# Substitutions in a minibinder against a DUF6527 family protein

The site on this DUF6527 family protein from Cytophagales poses a mixed chemical problem: leucine and tryptophan side chains lie on its strands among acidic and basic groups, and a binder must accommodate them all. The starting binder is an 84-residue design with three helices. Every structure and outcome described here is computed, and none is measured.

Target sequence: MKRLRQWWNRWLVFTGQRLPSYSYQYVSDFPDARQVHTVYLLGKPGREWLVGFLCPCNCGQFIELSLLPTTKPRWKLAVHANEDTVSLRPSVWRTVGCRSHFFLTNGLIKWC

Starting binder sequence: QARVYSSKTLLLIRLIARAEFFVERYIEEKNKIGSSELKKLVEDYYRNREKILEAIGQGSSPEKYKKLLRKYLAEFRALFRAQQ

This is the structural model for those sequences.
Amino acid sequence: MKRLRQWWNRWLVFTGQRLPSYSYQYVSDFPDARQVHTVYLLGKPGREWLVGFLCPCNCGQFIELSLLPTTKPRWKLAVHANEDTVSLRPSVWRTVGCRSHFFLTNGLIKWC
Amino acid sequence: QARVYSSKTLLLIRLIARAEFFVERYIEEKNKIGSSELKKLVEDYYRNREKILEAIGQGSSPEKYKKLLRKYLAEFRALFRAQQ
Repeated sequence: MKRLRQWWNRWLVFTGQRLPSYSYQYVSDFPDARQVHTVYLLGKPGREWLVGFLCPCNCGQFIELSLLPTTKPRWKLAVHANEDTVSLRPSVWRTVGCRSHFFLTNGLIKWC
Repeated sequence: QARVYSSKTLLLIRLIARAEFFVERYIEEKNKIGSSELKKLVEDYYRNREKILEAIGQGSSPEKYKKLLRKYLAEFRALFRAQQ
């Protein structure tokens, strides 16, 4: 049962019928050429400072979120290394531009 | 919920994160480096780090801290290059 569902899900991703999950990369600086569906973690494991990624609405804007406990607002990052994905809390709510409102949970966007 | 950081505040956070990369590299390599100049630079950075973090937490981005962080980064790069 699990192997058949895993192979079916892999097939759906391969064919483009399943939504891609966001993966992550640790970086020392945000790159100029940014990949879609990639969460850039500025820092090192256990010592992340900023999160950056292209807005999931495809507006082209790069979202930067503070992980610093002393900032308001701040986000909490969970890295799911076995699945190569991340989660962010609370939701991201842009007040300008596209005004997107979403959660990023286990690499998947949940629109609000 | 909705929030706005100025681009200046985000720049300050990026600069401190880059300084932290140099600090981590120093800690990992300090037995090989032996540079009293790097040690003093790291100590000086630590003395100012809390003030910079406090300013970031208040949503401010004083120009003096941007300049200070850029100075630290330049000195870190120079001293690490001198180790090569």

Binder helix 1 lies across the target's strands, while the binder's N-terminal loop reaches target Pro73 and Trp93. Each design modifies the baseline, meaning the best design so far.

1. F21Q is predicted to be deleterious. Binder Phe21, in helix 1, rests against target Ser28, Gly43 and Lys44, whereas the glutamine design cannot be placed reliably. A polar amide probably substitutes poorly for the ring's nonpolar surface.

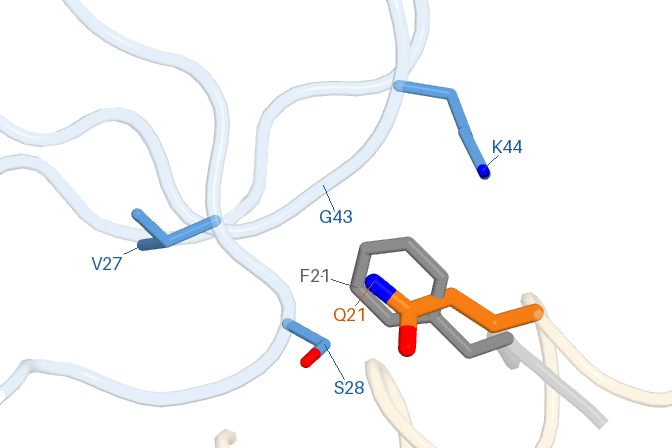
F21Q is shown beside target Val27, Ser28, Gly43 and Lys44, with the old side chain gray, the new one orange and target residues blue. Each close-up shows one of several predicted models, with close polar atoms joined by dashes; the text goes by what most predictions agree on, which may be fewer bonds.

2. Together, Q1E and E20Y are predicted to be strongly deleterious. In the baseline, binder Gln1 meets target Trp93, and binder Glu20 lies against target Trp49. The new design has no dependable binding geometry, and the two effects cannot be separated.

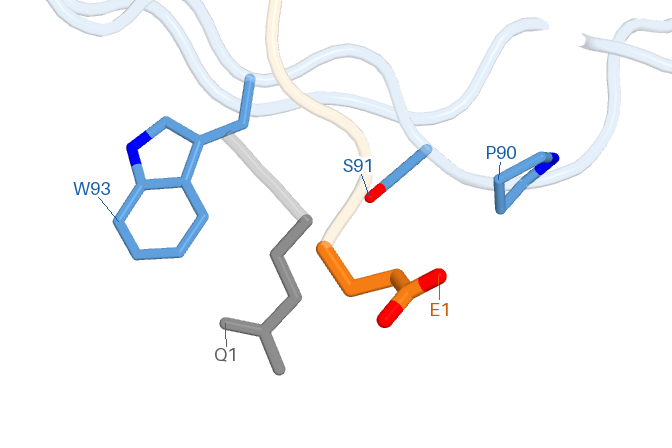
Q1E is shown near target Pro90, Ser91 and Trp93.

3. Y5L is predicted to be strongly beneficial and enters the baseline. Tyr5, in the binder's loop, contacts target Ser66, Thr71, Lys72 and Pro73, hydrogen bonding to Thr71 and the Pro73 backbone. Leucine keeps only the packing with Thr71 and Pro73, while binder Ile13 gains contact with target Trp49. The smaller side chain may let helix 1 settle better, outweighing the lost hydrogen bonds.

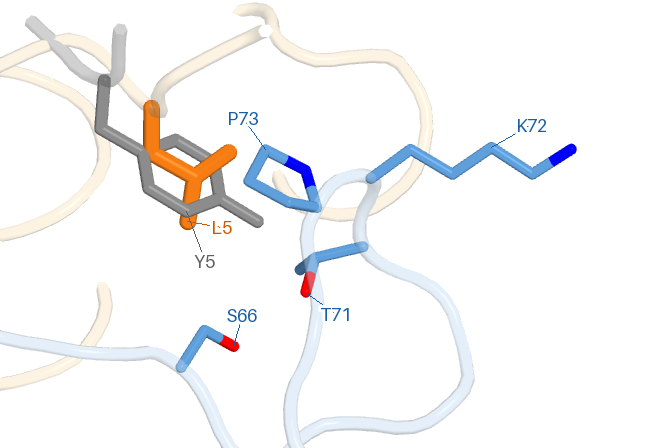
Y5L is shown with target Ser66, Thr71, Lys72 and Pro73.

4. The charge reversal K67E is predicted to be neutral and is not kept. Neither side chain at this helix 3 position makes lasting contact with the target, which likely explains the indifference.

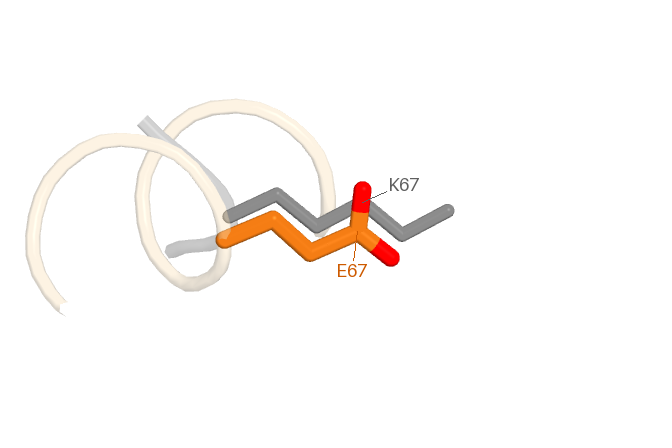
K67E is shown with no target residue close enough to draw.

5. Pairing R18L with F21L is predicted to be deleterious. Binder position 18, in helix 1, trades a salt bridge with target Asp29 for simple packing, while Leu21 preserves contact with target Ser28 and Lys44. Binder Glu24 and Glu28 both lose their salt bridges to Lys44, so reduced charge pairing is a plausible cause.

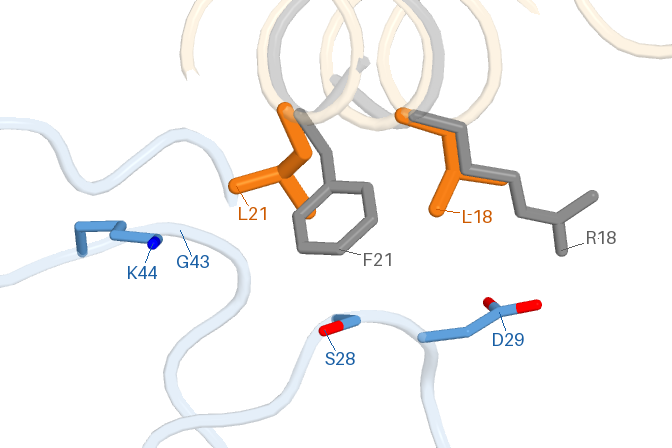
R18L and F21L appear beside target Ser28, Asp29, Gly43 and Lys44.

6. R18I with E24D is predicted to be beneficial, and both are carried forward. Binder Ile18 also replaces the bridge to target Asp29 with packing, but here binder Arg14 takes over that bridge, leaving target Glu64 and Leu50 and approaching the like-charged target Arg34. The shorter binder Asp24 retains bridges to target Lys44 and Arg47. Preserved charge pairing may distinguish this design from design 5, though neither substitution is isolated.

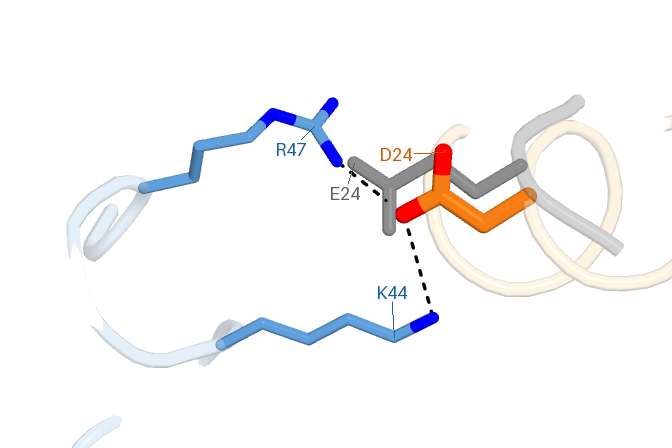
E24D is shown with target Lys44 and Arg47.

7. L10E plus I13T is predicted to be strongly deleterious. In the baseline's helix 1, Leu10 lies against target Glu64, and Ile13 covers target Trp49, Leu50 and Leu68. No reliable pose emerges afterward. Glutamate may repel Glu64, and threonine would bring a hydroxyl into a nonpolar patch.

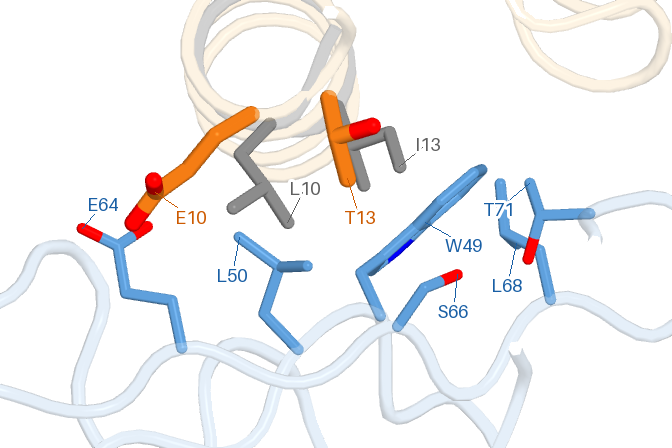
L10E and I13T are overlaid on the earlier pose, near target Trp49, Leu50, Glu64 and Leu68.

8. Combining F21L with G57A is predicted to be beneficial, and both join the baseline. Binder Phe21 by now contacts only target Ser28, whereas leucine also reaches Gly43 and Lys44. Binder Arg14 regains target Leu50, and binder Leu53 regains target Trp49, although binder Asp24 loses its Lys44 bridge. Position 57, in helix 2, only grazes target Thr70 either way. Improved packing may explain the gain, but design 5 also contains F21L, so leucine alone cannot be credited.

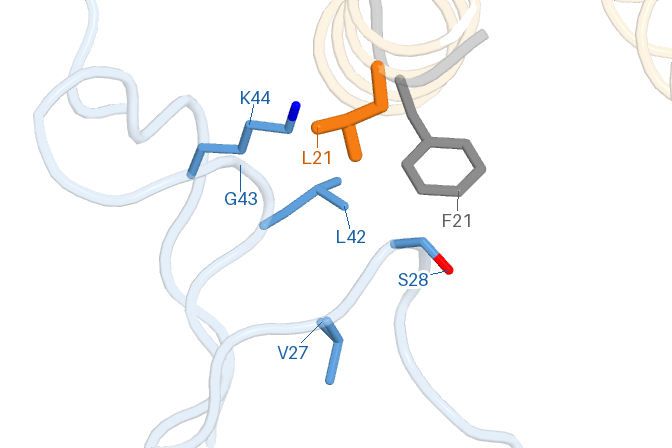
F21L is shown with target Val27, Ser28, Leu42, Gly43 and Lys44.

9. I13N alone is predicted to be strongly deleterious. Binder Ile13 sits on target Leu50 and Leu68, and with asparagine the binder's placement becomes uncertain. These leucines offer an amide no side-chain hydrogen bonds, so burying it is probably costly.

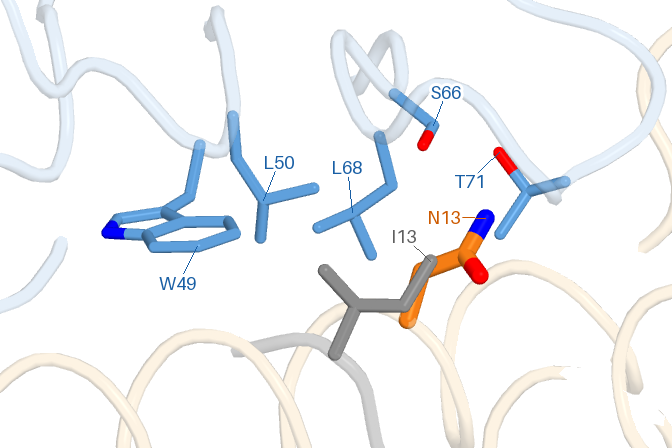
I13N appears among target Trp49, Leu50, Ser66, Leu68 and Thr71.

10. A2Q with I18T is predicted to be deleterious. Binder loop position 2 goes from brushing target Pro73 and Trp93 to packing against Pro73. Binder Thr18 loses isoleucine's contact with target Asp29 and only skims target Ser28, a loss that may outweigh the firmer loop contact.

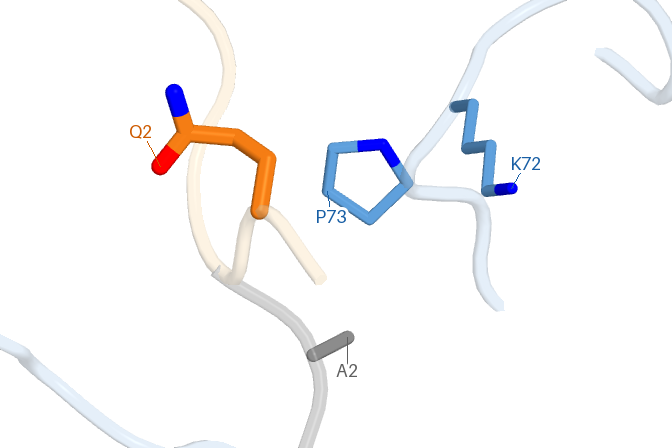
A2Q is shown near target Lys72 and Pro73, with the old binder overlaid on the new pose.

11. R3Q and Q83A are jointly predicted to be neutral, leaving the baseline unchanged. Binder Gln3 rests on target Pro73, replacing arginine's marginal contacts, and binder Gln1 gains target Trp93, without evident benefit. Position 83, in helix 3, has no persistent target contact in either form.

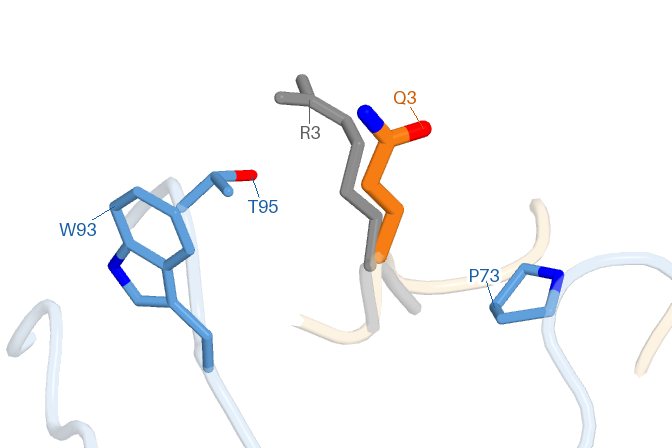
R3Q is shown with target Pro73, Trp93 and Thr95.

12. L10A with I13L is predicted to be strongly deleterious. Binder Ala10 still meets target Glu64, while binder Leu13 keeps target Leu50 but exchanges Leu68 for Thr71. The binder's loop rearranges and gains a backbone hydrogen bond to target Trp93, yet binder Arg14 and Leu53 lose target Leu42 and Trp49, respectively. Both replacements are nonpolar, suggesting that size or shape also matters here.

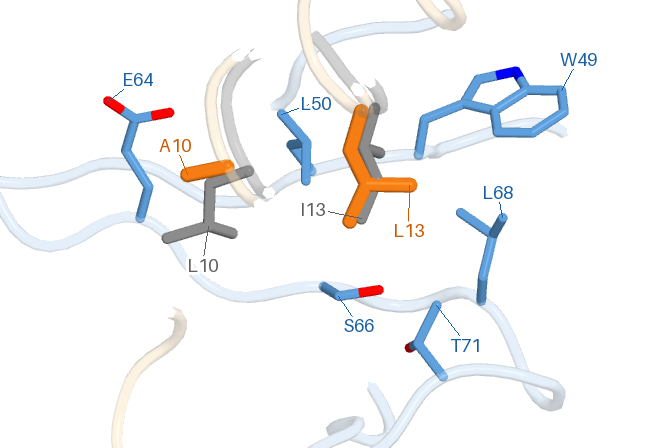
L10A and I13L appear near target Leu50, Glu64, Leu68 and Thr71.

13. On its own, L10H is predicted to be deleterious. Histidine keeps leucine's contact with target Glu64 and adds a hydrogen bond to its backbone, but binder Leu5 loses target Thr71. The new bond apparently does not repay the altered packing or the desolvation of a polar ring.

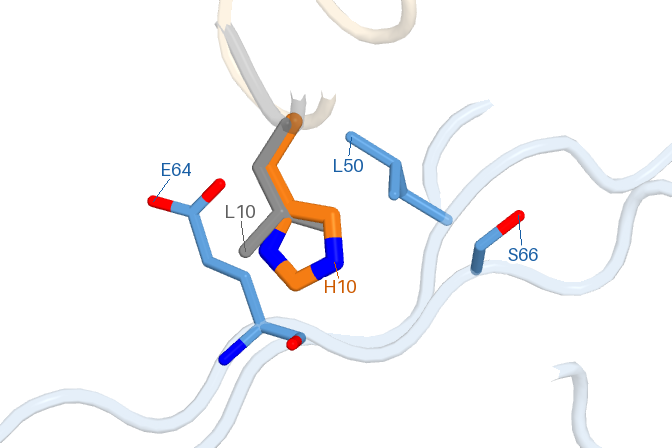
L10H is shown with target Leu50, Glu64 and Ser66.

14. The conservative pair I13V and D24E is predicted to be deleterious. Binder Val13 still contacts target Leu50 and Leu68, and binder Glu24 still pairs with target Arg47. Binder Glu20 loses its Arg47 bridge, and target Leu42 contacts binder Ile18 instead of Arg14. Valine may fill the patch less completely, though either substitution could be responsible.

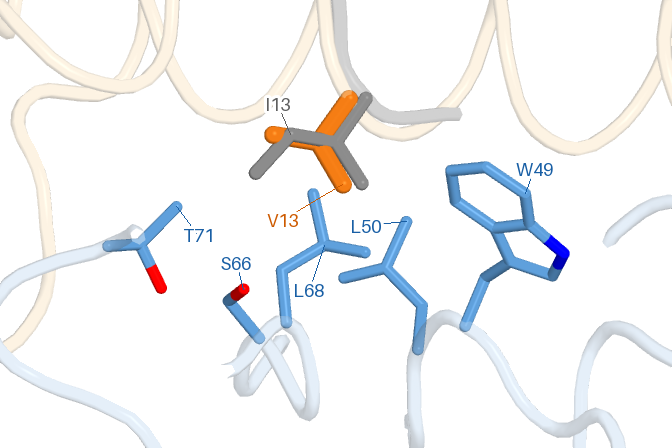
I13V appears among target Trp49, Leu50, Ser66, Leu68 and Thr71.

15. A2N plus A17G is predicted to be deleterious. Binder position 2 remains marginal, now near target Pro90, Ser91 and Thr95. Binder Ala17 fits against target Leu42 and Trp49, whereas glycine scarcely reaches Trp49, which also loses binder Ile16 and Leu53 while gaining Leu21. Removing the methyl group probably leaves a gap and may loosen helix 1.

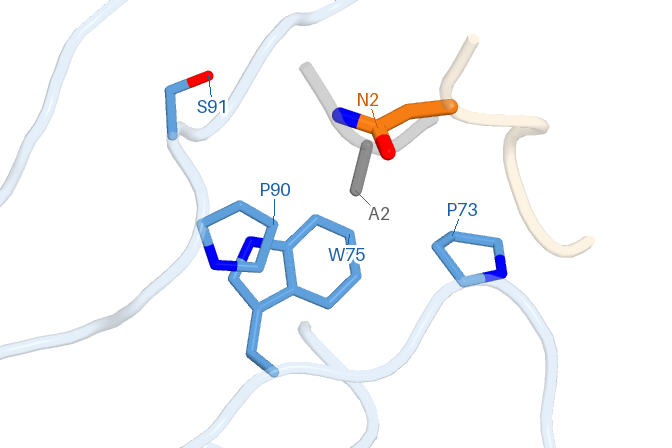
A2N is shown near target Pro73, Trp75, Pro90 and Ser91.

16. Introducing I13E and L21R is predicted to be strongly deleterious. In the baseline, Ile13 covers target Leu50 and Leu68, and Leu21 meets target Ser28, Gly43 and Lys44. The new design yields no trustworthy pose. Burying a carboxylate against leucines and placing arginine beside lysine are both likely penalties.

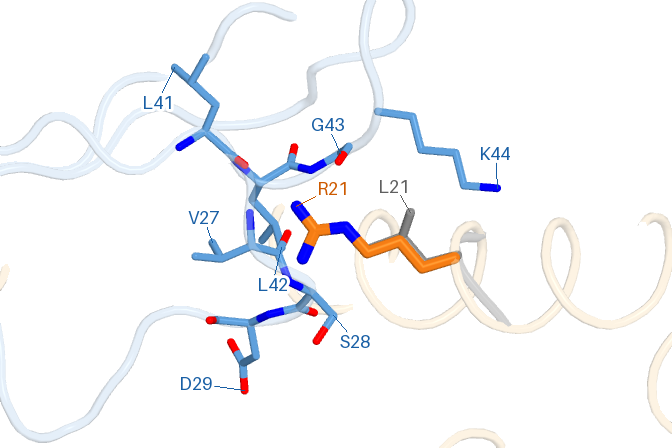
L21R is overlaid on the earlier pose, near target Ser28, Asp29, Gly43 and Lys44.

17. A2N with V4Q is predicted to be neutral and is not adopted. Binder Asn2 replaces alanine's glancing contacts with packing against target Trp75 and Pro90 and a hydrogen bond to the target Ser91 backbone. Binder position 4 stays peripheral. Tolerance of A2N here points to A17G as the likelier liability in design 15.

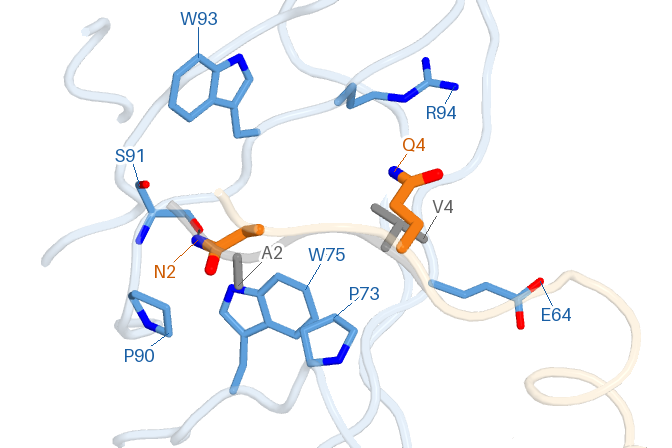
A2N and V4Q appear near target Pro73, Trp75, Pro90, Ser91 and Arg94.

Design 8 is the best overall. It carries Y5L, R18I, F21L, E24D and G57A, has a confidently modelled interface and is predicted to improve greatly on the start.

Final binder sequence: QARVLSSKTLLLIRLIAIAELFVDRYIEEKNKIGSSELKKLVEDYYRNREKILEAIAQGSSPEKYKKLLRKYLAEFRALFRAQQ

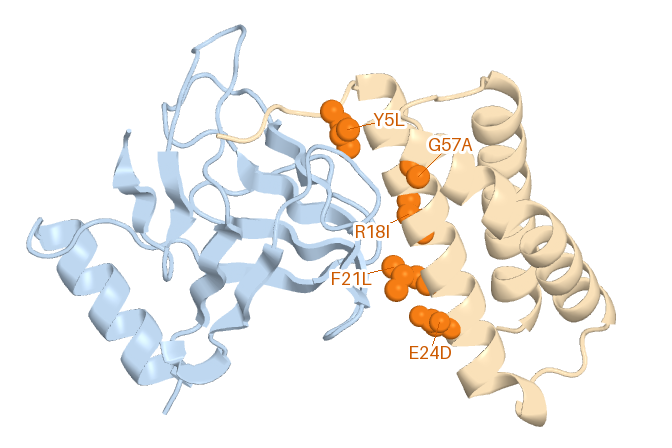
The final complex shows the target in pale blue and the binder in pale orange, with substituted side chains as orange spheres.

The predictions favor a closely fitted nonpolar face on binder helix 1: Ile13 on target Leu50 and Leu68, Ala17 on target Leu42 and Trp49, and Leu10 against target Glu64. Binder Ile16 and Leu53 add packing around Trp49. Leucine is preferred to tyrosine at binder position 5, and Ile18 and Leu21 suit the final combination. Around this face, binder Arg14 pairs with target Asp29, while binder Glu20, Asp24 and Glu28 supply negative charge for target Arg47 and Lys44.

The predictions disfavor polar replacements at binder positions 10, 13 and 21. Paired substitutions also caution against glycine at 17, threonine at 18, and even leucine or valine at 13. Extra contacts from the binder's first few residues bring no predicted gain.